An antibody against this cell wall-binding protein from Erwiniaceae faced a surface of mixed chemistry. Methionine, phenylalanine, valine and isoleucine lay among charged and amide side chains, spread over helices, strands and loops. The problem was to cover the greasy parts without depriving their polar neighbours of hydrogen-bonding partners.

Target sequence: MKKLRILSAAAIVFALAGCNSEPSETDITQAVQKNIDDANARVQKMAGSAIQTDGFMTKLHSLRKISCDQAGKGAQYNCKVEVDITAPFVGERKSVTQISLVKDNGSWDVVQ

Starting antibody Fv: VH: QVQLQESGPGLVKPSQTLSLTCSFSGFLSHFGANPDGWIRQPSGKGLEWLAYINLLGFTKYNPSLKSRLTISKDTSKNQVSLKITSVTAADTAVYFCARSFGAPLEYWGQGTLVTVSS VL: DIQMTQSTSSLSASVGDRVTITCRASQRIKNGVAWYQQKPGKAVKLLIYYARNLQSGVPSRFSGSGSGTDYTLTISSLQQEDFATYFCQQIYSSHITFGQGTKLEIK

A model of the two together, with the target as the first chain:
Amino acid sequence: MKKLRILSAAAIVFALAGCNSEPSETDITQAVQKNIDDANARVQKMAGSAIQTDGFMTKLHSLRKISCDQAGKGAQYNCKVEVDITAPFVGERKSVTQISLVKDNGSWDVVQ
Amino acid sequence: QVQLQESGPGLVKPSQTLSLTCSFSGFLSHFGANPDGWIRQPSGKGLEWLAYINLLGFTKYNPSLKSRLTISKDTSKNQVSLKITSVTAADTAVYFCARSFGAPLEYWGQGTLVTVSS
Amino acid sequence: DIQMTQSTSSLSASVGDRVTITCRASQRIKNGVAWYQQKPGKAVKLLIYYARNLQSGVPSRFSGSGSGTDYTLTISSLQQEDFATYFCQQIYSSHITFGQGTKLEIK
């Protein structure tokens, strides 16, 4: 008789390790890109089609997850990331920053 | 519904550091990398842009003042702060914070007067 | 830096008047201009963005026009609440600059 009981205990330990809780790098990238797309849509709406808006648009070039820490109970996390991004008024920057995310209905959203 | 409120010391002595805080309320989200900024107005004069910071923490400073300015944010408190070091009487002004959605500054606070005097 | 010049520092006018406020940029700015209304002790209000677009909630008596280096804000029929200081701003470059302001006073 082998260790089927131990496999059941390992499954219980997984529930304690938060194996389904923090966002992946893909989750973070998708949440950040959604936020950027919403912001760019607003710039385009304000400027219309007659004005060059490239200097006021945000472009995500790359994102790398460094770490996430849970910010209380539930699905909110503070994640340290390295981003390479072109941002309005500041231009292209590569830097480490912190982004707060919350999971709602199976997807991750950036929060303030 | 939405509100920006500046907070500052009122009176600062020359050579000290001026610290200002802007509190944001009523916003559901701060869209993308559009920045928050600080603008000042000396008595009887025009508006002067000082600094921007965005949701990602990236900053831009007015080059003529850059060596004395530090802008920062506290995301957990929905606050943006500005420090100006080594102040003189020329730094006496009404200080405004503003939030950009696109290129223009769509929302402004009411302003806070800071006087630099001995 | 792009300098924005409002050559008129104050104007006197009566309710019902048509008022025009001008702003000149030191270089061409491709309609990258915004107009603001400032009243003492109150938050500054955005009126016009990208030279001619009316901000939501701003009365239709306000309009913007111009091109190149010369831009105007027009109030077609002045109301009591329109007595304020008006600033132009260039939003063409990332080093944002403002005009000196034009104070609109009751005659």

Every structure and outcome here came from computational prediction, and none from a binding experiment. Residues are numbered sequentially along each chain, and each mutant was compared with the parent sequence, meaning the best design at that point.

The VH H30->Y mutant was predicted to bind on par with the parent sequence. In CDR-H1, the histidine had only grazed target N35 and Q112, whereas the larger tyrosine lay against target D38 and A39. VH S29 also gained a backbone hydrogen bond to target N35, and VH F31 met target N35 and V110. These added contacts brought no clear benefit, so histidine stayed.

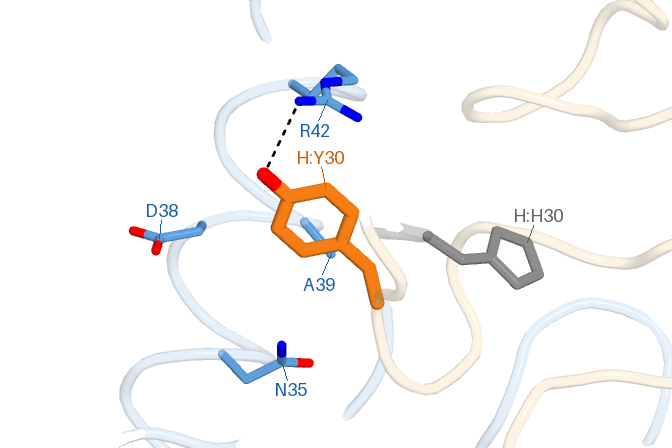
VH H30->Y near target N35, D38, A39 and R42, with the old binder laid onto the new pose, the old side chain gray, the new one orange and target residues blue. Only one of the repeated predictions is pictured each time, with dashes for its possible hydrogen bonds; the text counts only contacts that most of the models share.

With VH L55->T, predicted binding stayed put. This CDR-H2 leucine had brushed target V110 and Q112, and the smaller, more polar threonine made no lasting contact. The leucine had probably contributed little to begin with.

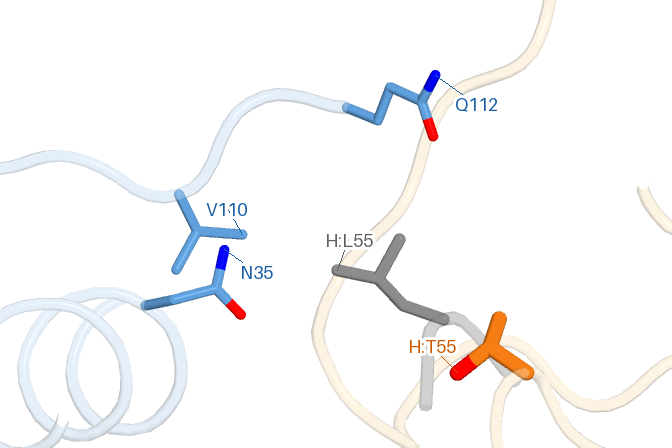
VH L55->T beside target N35, V110 and Q112.

VH G32->E did not move modelled binding. The CDR-H1 glycine had made a backbone hydrogen bond to target N35, while glutamate only skimmed target N35, A39, R42 and Q112, forming no salt bridge with the arginine. New packing of VH F31 against target Q112, and of VH L55 against target V110 and Q112, may have offset the lost bond.

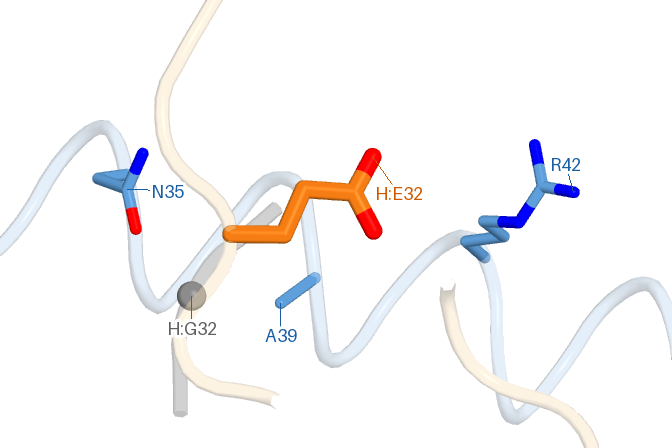
VH G32->E with target N35, A39 and R42.

Computed binding with VH L28->Y held. The leucine, in CDR-H1, had no stable contact, and tyrosine just reached target Q112. Nearby, VH S29 gained a backbone hydrogen bond to target N35, VH H30 met target A39, and VH F31 met target N35. The loop seemed able to rearrange without much gain or cost.

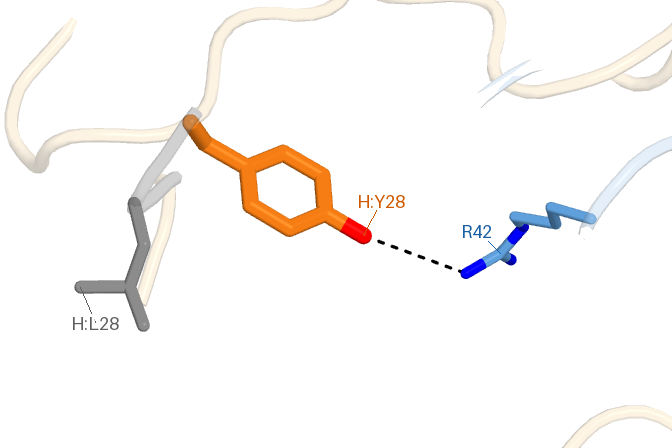
VH L28->Y with target R42.

The VH F58->D mutant was expected to bind more weakly than the parent sequence. This CDR-H2 phenylalanine had rested against target I85, V90, R93 and S95, and with aspartate the complex could not be modelled reliably. A short, charged side chain was presumably a poor substitute for a ring covering hydrophobic residues, even with an arginine nearby. Phenylalanine was retained.

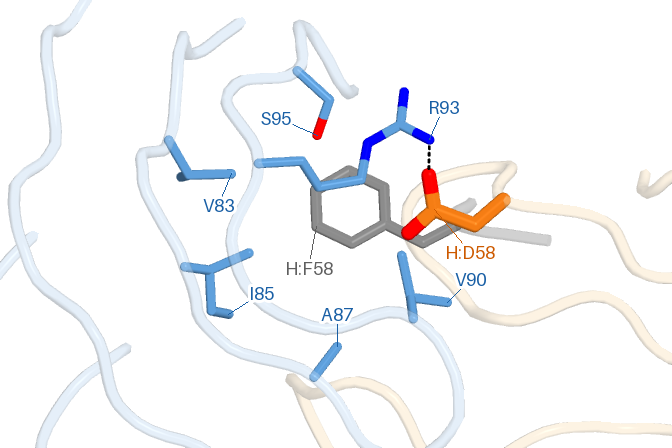
VH F58->D among target V83, I85, A87, V90, R93 and S95.

With VH S29->R, modelled binding stayed where it was. The CDR-H1 serine had lightly touched target Q112, and arginine formed a salt bridge with target D38. VH L55 also settled against target V110 and Q112, and VH F58 against target V83. Exposed charges give up favourable contacts with water when they pair, which may explain why the bridge earned the mutation no place in the parent sequence.

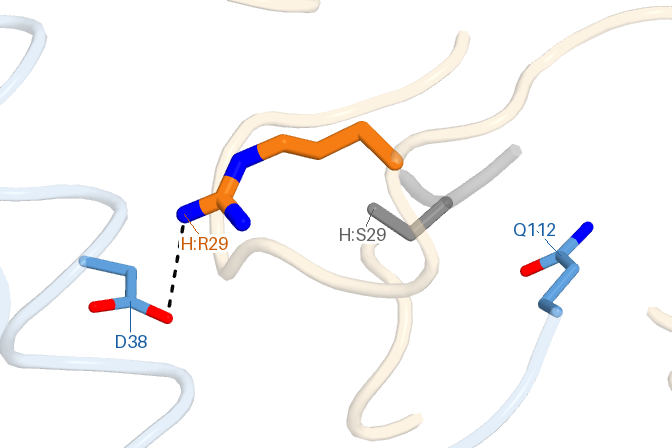
VH S29->R with target D38 and Q112.

VH G102->L impaired predicted binding. The CDR-H3 glycine had sat just within reach of target V43, M46 and F89, and the leucine mutant yielded no trustworthy bound structure. Those hydrophobic neighbours might seem to invite a leucine, but there may have been no room for one, or the loop may have needed the backbone freedom of glycine. The mutation was dropped.

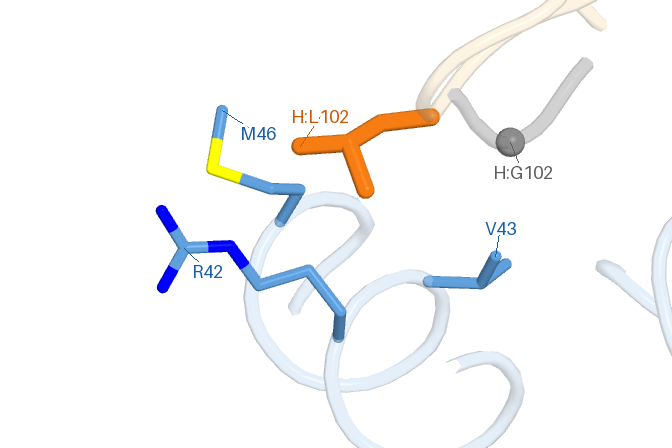
VH G102->L beside target R42, V43 and M46.

Predicted binding with VL Y49->M held steady. Both tyrosine and methionine at this framework position leaned on target M46, suggesting that the contact needed neither the ring nor its hydroxyl.

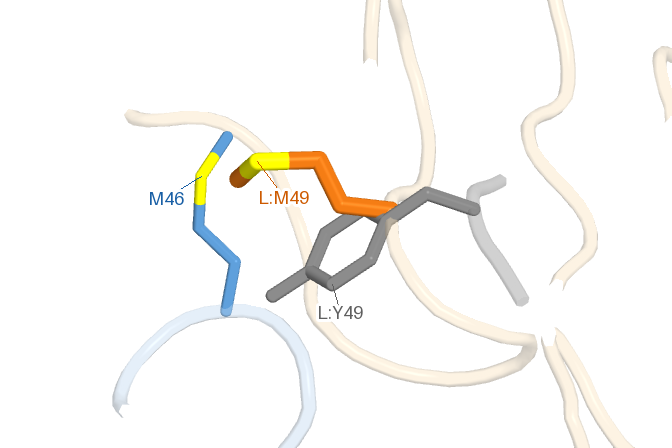
VL Y49->M with target M46.

The VH L55->P mutant was computed to bind about as well as the parent sequence. Of the leucine's faint contacts with target V110 and Q112, proline kept only the latter. VH T59 gained a backbone hydrogen bond to target R93 and VH F58 reached target V83, while VH A103 lost target F56. As with threonine, the position appeared tolerant, even of a constrained backbone.

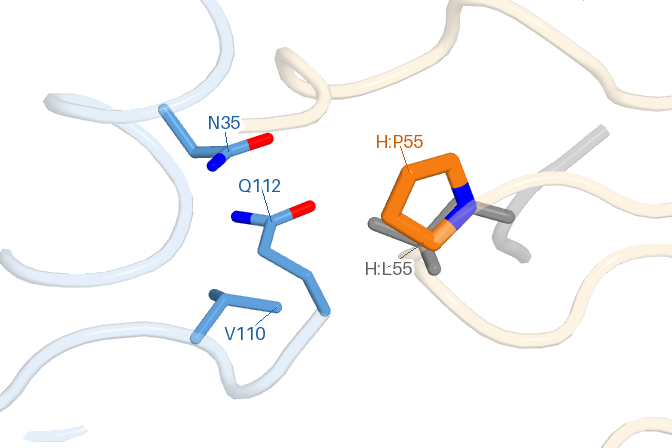
VH L55->P near target N35, V110 and Q112.

With VH A33->V, predicted binding remained level. Alanine and valine both rested on target T58 from CDR-H1, so the extra methyl groups found no new partner. Elsewhere, VH K73 formed a hydrogen bond to the backbone of target Q98, VH L55 met target Q112, and VH F58 met target V83, all without evident benefit.

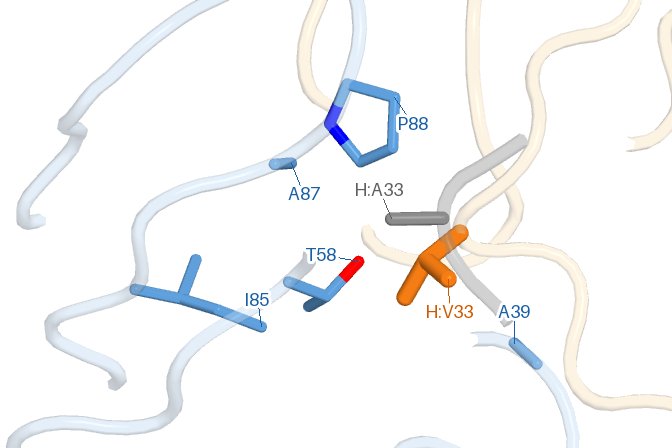
VH A33->V with target A39, T58, I85, A87 and P88.

VH L28->F left modelled binding essentially unchanged. Neither side chain made a persistent contact, although VH H30 now lay against target D38 and VH F58 against target V83. Together with the tyrosine mutant, this suggested that the position was too peripheral for an aromatic ring to help.

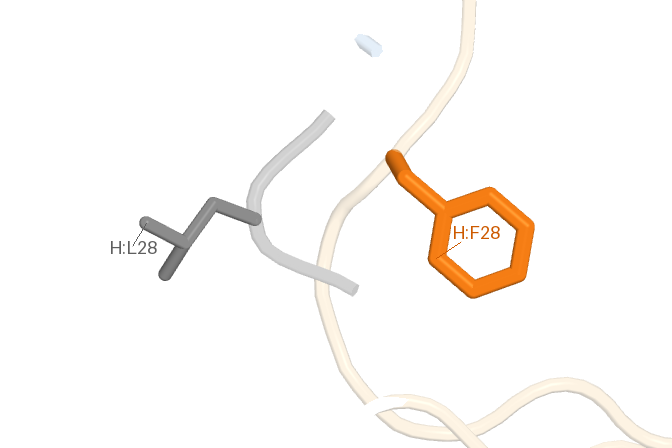
VH L28->F with the old binder laid onto the new pose and no target residue close enough to draw.

Computed binding with VH T59->E held. The CDR-H2 threonine had grazed target V90, and glutamate also brushed target R93 without forming a salt bridge. VH L55 picked up target V110, and VH F58 target V83. Merely bringing opposite charges near each other was apparently not enough.

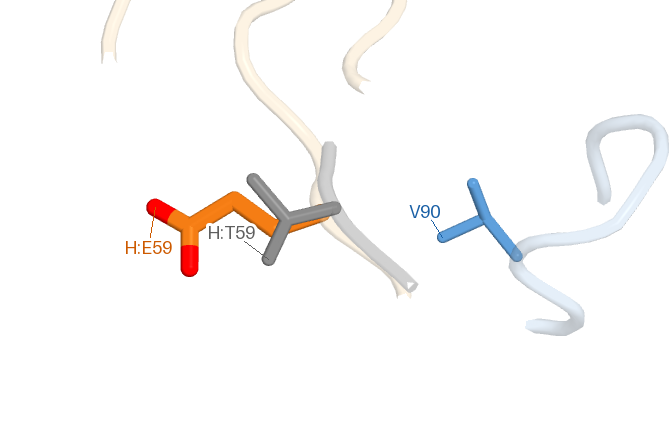
VH T59->E beside target V90.

The VL Y49->I mutant was predicted to match the parent sequence in binding. Isoleucine preserved the contact with target M46, and VH L55 gained one with target Q112. Aromatic, flexible and branched side chains had now served alike, so some nonpolar surface was probably sufficient here.

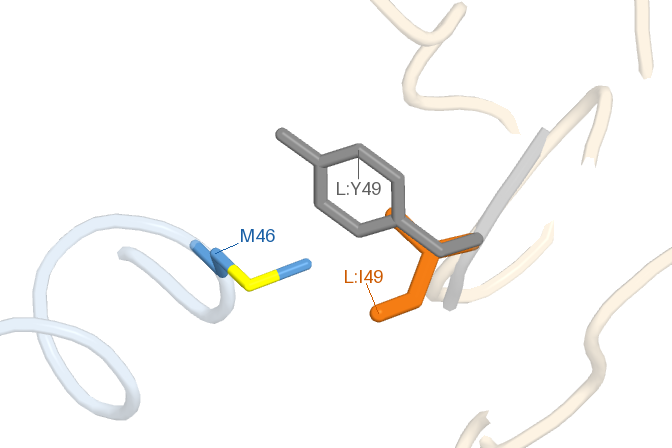
VL Y49->I with target M46.

With VH H30->L, expected binding stayed put. Leucine exchanged the histidine's glancing contacts with target N35 and Q112 for similarly light ones with target N35, D38 and A39, while VH F58 reached target V83. One loosely engaged residue had replaced another, and the parent sequence was still the starting antibody.

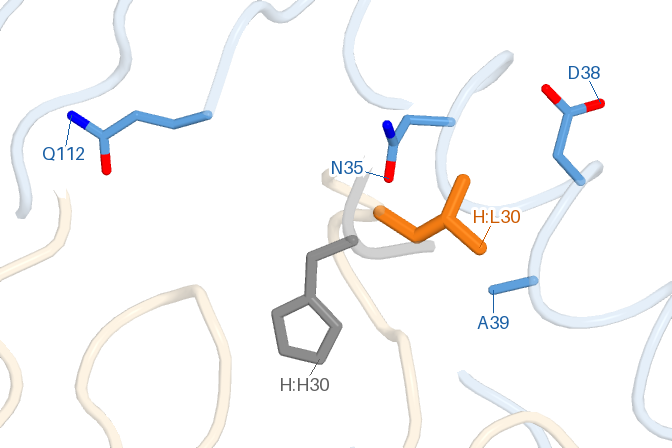
VH H30->L near target N35, D38, A39 and Q112.

VL G32->Y improved predicted binding. The CDR-L1 glycine had made no stable contact, but tyrosine packed against target F56 and formed a hydrogen bond to the backbone of target Q52. Its combination of ring and hydroxyl plausibly suited a spot where a hydrophobic side chain lay beside accessible backbone. VL N53 also gained a hydrogen bond to the backbone of target M46, while VH L55 met target V110 and VH F58 met target V83. This mutant became the parent sequence.

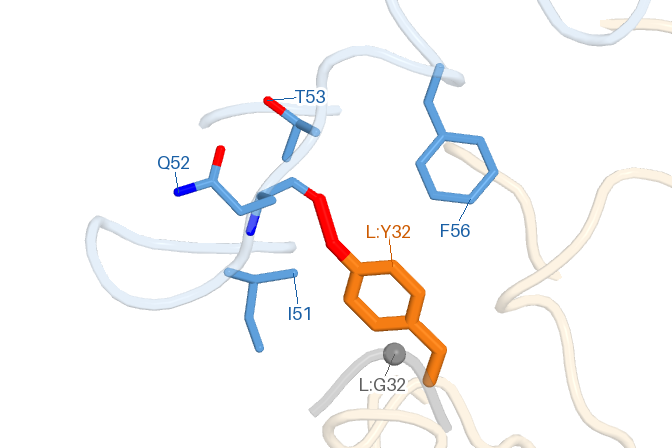
VL G32->Y with target I51, Q52, T53 and F56.

Modelled binding with VH F31->I improved. In the new parent sequence, this CDR-H1 phenylalanine had lain against target D38, A39 and R42. Isoleucine instead nestled among target V32, N35, I36 and V110 and made a backbone hydrogen bond to target N35. Trading largely charged surroundings for largely aliphatic ones probably favoured a hydrophobic side chain.

The neighbouring contacts shifted too. VH S29 gained packing against target Q112, VH H30 against target A39, and VH L56 against target T97. In exchange, VH G32 lost its backbone hydrogen bond to target N35, VH A33 left target T58, and VH L55 left target V110. The mutation was carried forward alongside VL Y32.

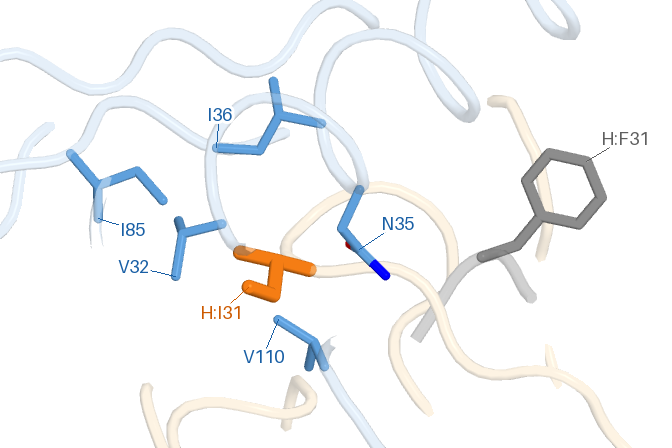
VH F31->I among target V32, N35, I36, I85 and V110, with the old binder laid onto the new pose.

The VH H30->Y mutant, made on this updated parent sequence, was predicted to bind more strongly. Histidine had rested on target A39 alone, and tyrosine covered both target D38 and A39. The same mutation had reached the same residues in the starting antibody to no advantage, so those contacts alone did not explain the gain. Perhaps VH I31 had seated the loop so that the ring fitted better, although VL Y32 was also present and their roles were not separated. The tyrosine was kept.

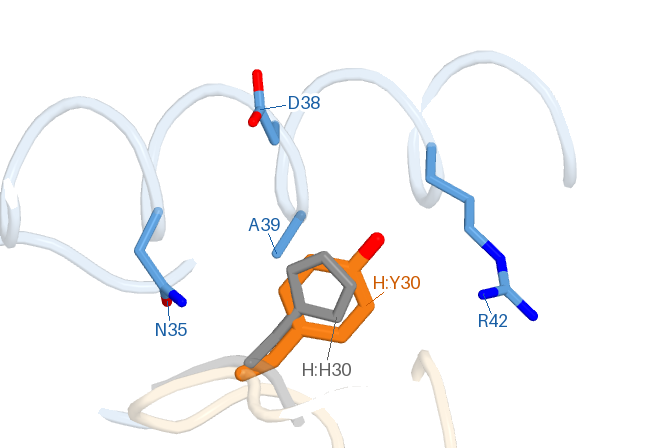
VH H30->Y beside target N35, D38, A39 and R42.

With VH Y30->L, predicted binding fell sharply. Leucine retained target A39 but gave up target D38, and VH F101 in CDR-H3 lost its packing against target A39 and V43. The tyrosine may therefore have helped to hold both loops against the helix. Leucine had been harmless in the starting antibody, where tyrosine offered no advantage either, so this position seemed to matter only once its surroundings had changed. The mutation was discarded.

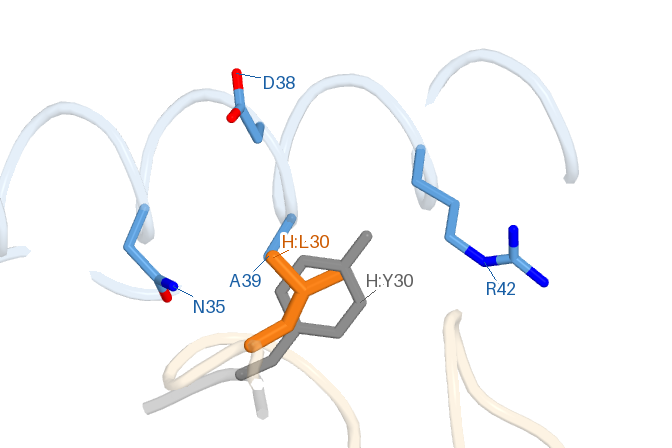
VH Y30->L beside target N35, D38, A39 and R42.

The best design combined VL G32->Y, VH F31->I and VH H30->Y. It was predicted to bind far better than the starting antibody, and its interface was modelled with confidence.

Final antibody Fv: VH: QVQLQESGPGLVKPSQTLSLTCSFSGFLSYIGANPDGWIRQPSGKGLEWLAYINLLGFTKYNPSLKSRLTISKDTSKNQVSLKITSVTAADTAVYFCARSFGAPLEYWGQGTLVTVSS VL: DIQMTQSTSSLSASVGDRVTITCRASQRIKNYVAWYQQKPGKAVKLLIYYARNLQSGVPSRFSGSGSGTDYTLTISSLQQEDFATYFCQQIYSSHITFGQGTKLEIK

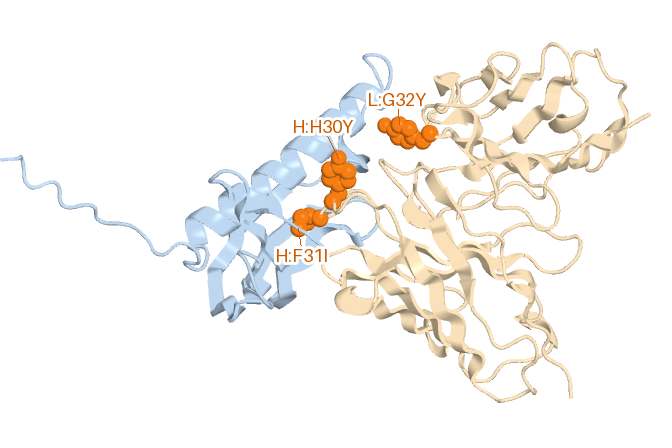
The whole final complex, with the target pale blue, the binder pale orange and the side chains that differ from the start shown as orange spheres.

The predictions favoured a tyrosine at VL 32, which in the final model covered target I51 and F56 and hydrogen-bonded to the backbone of target Q52. At VH 31 they preferred branched, aliphatic isoleucine to phenylalanine, ending with it against target N35 and V110. With those two in place, they favoured tyrosine over histidine or leucine at VH 30, spanning target D38 and A39.

They also favoured keeping the ring of VH F58, which finally lay across target V83, I85, V90, R93 and S95. Other parts of the modelled interface were never mutated, so their preferences remained untested. VH L56 sat on the target strands, VH P35, VH Y52 and VL S94 surrounded target F89, VH F101 and VL Y50 both met target M46, and VH E106 formed a salt bridge with target R42.

The substitutions tried at VH 28, VH 33, VH 55 and VL 49 made little predicted difference, as did new charges at VH 29, VH 32 and VH 59. What the predictions argued against was an aspartate in place of VH F58, a bulky leucine in place of VH G102, and the loss of the VH 30 tyrosine once VH I31 and VL Y32 were present.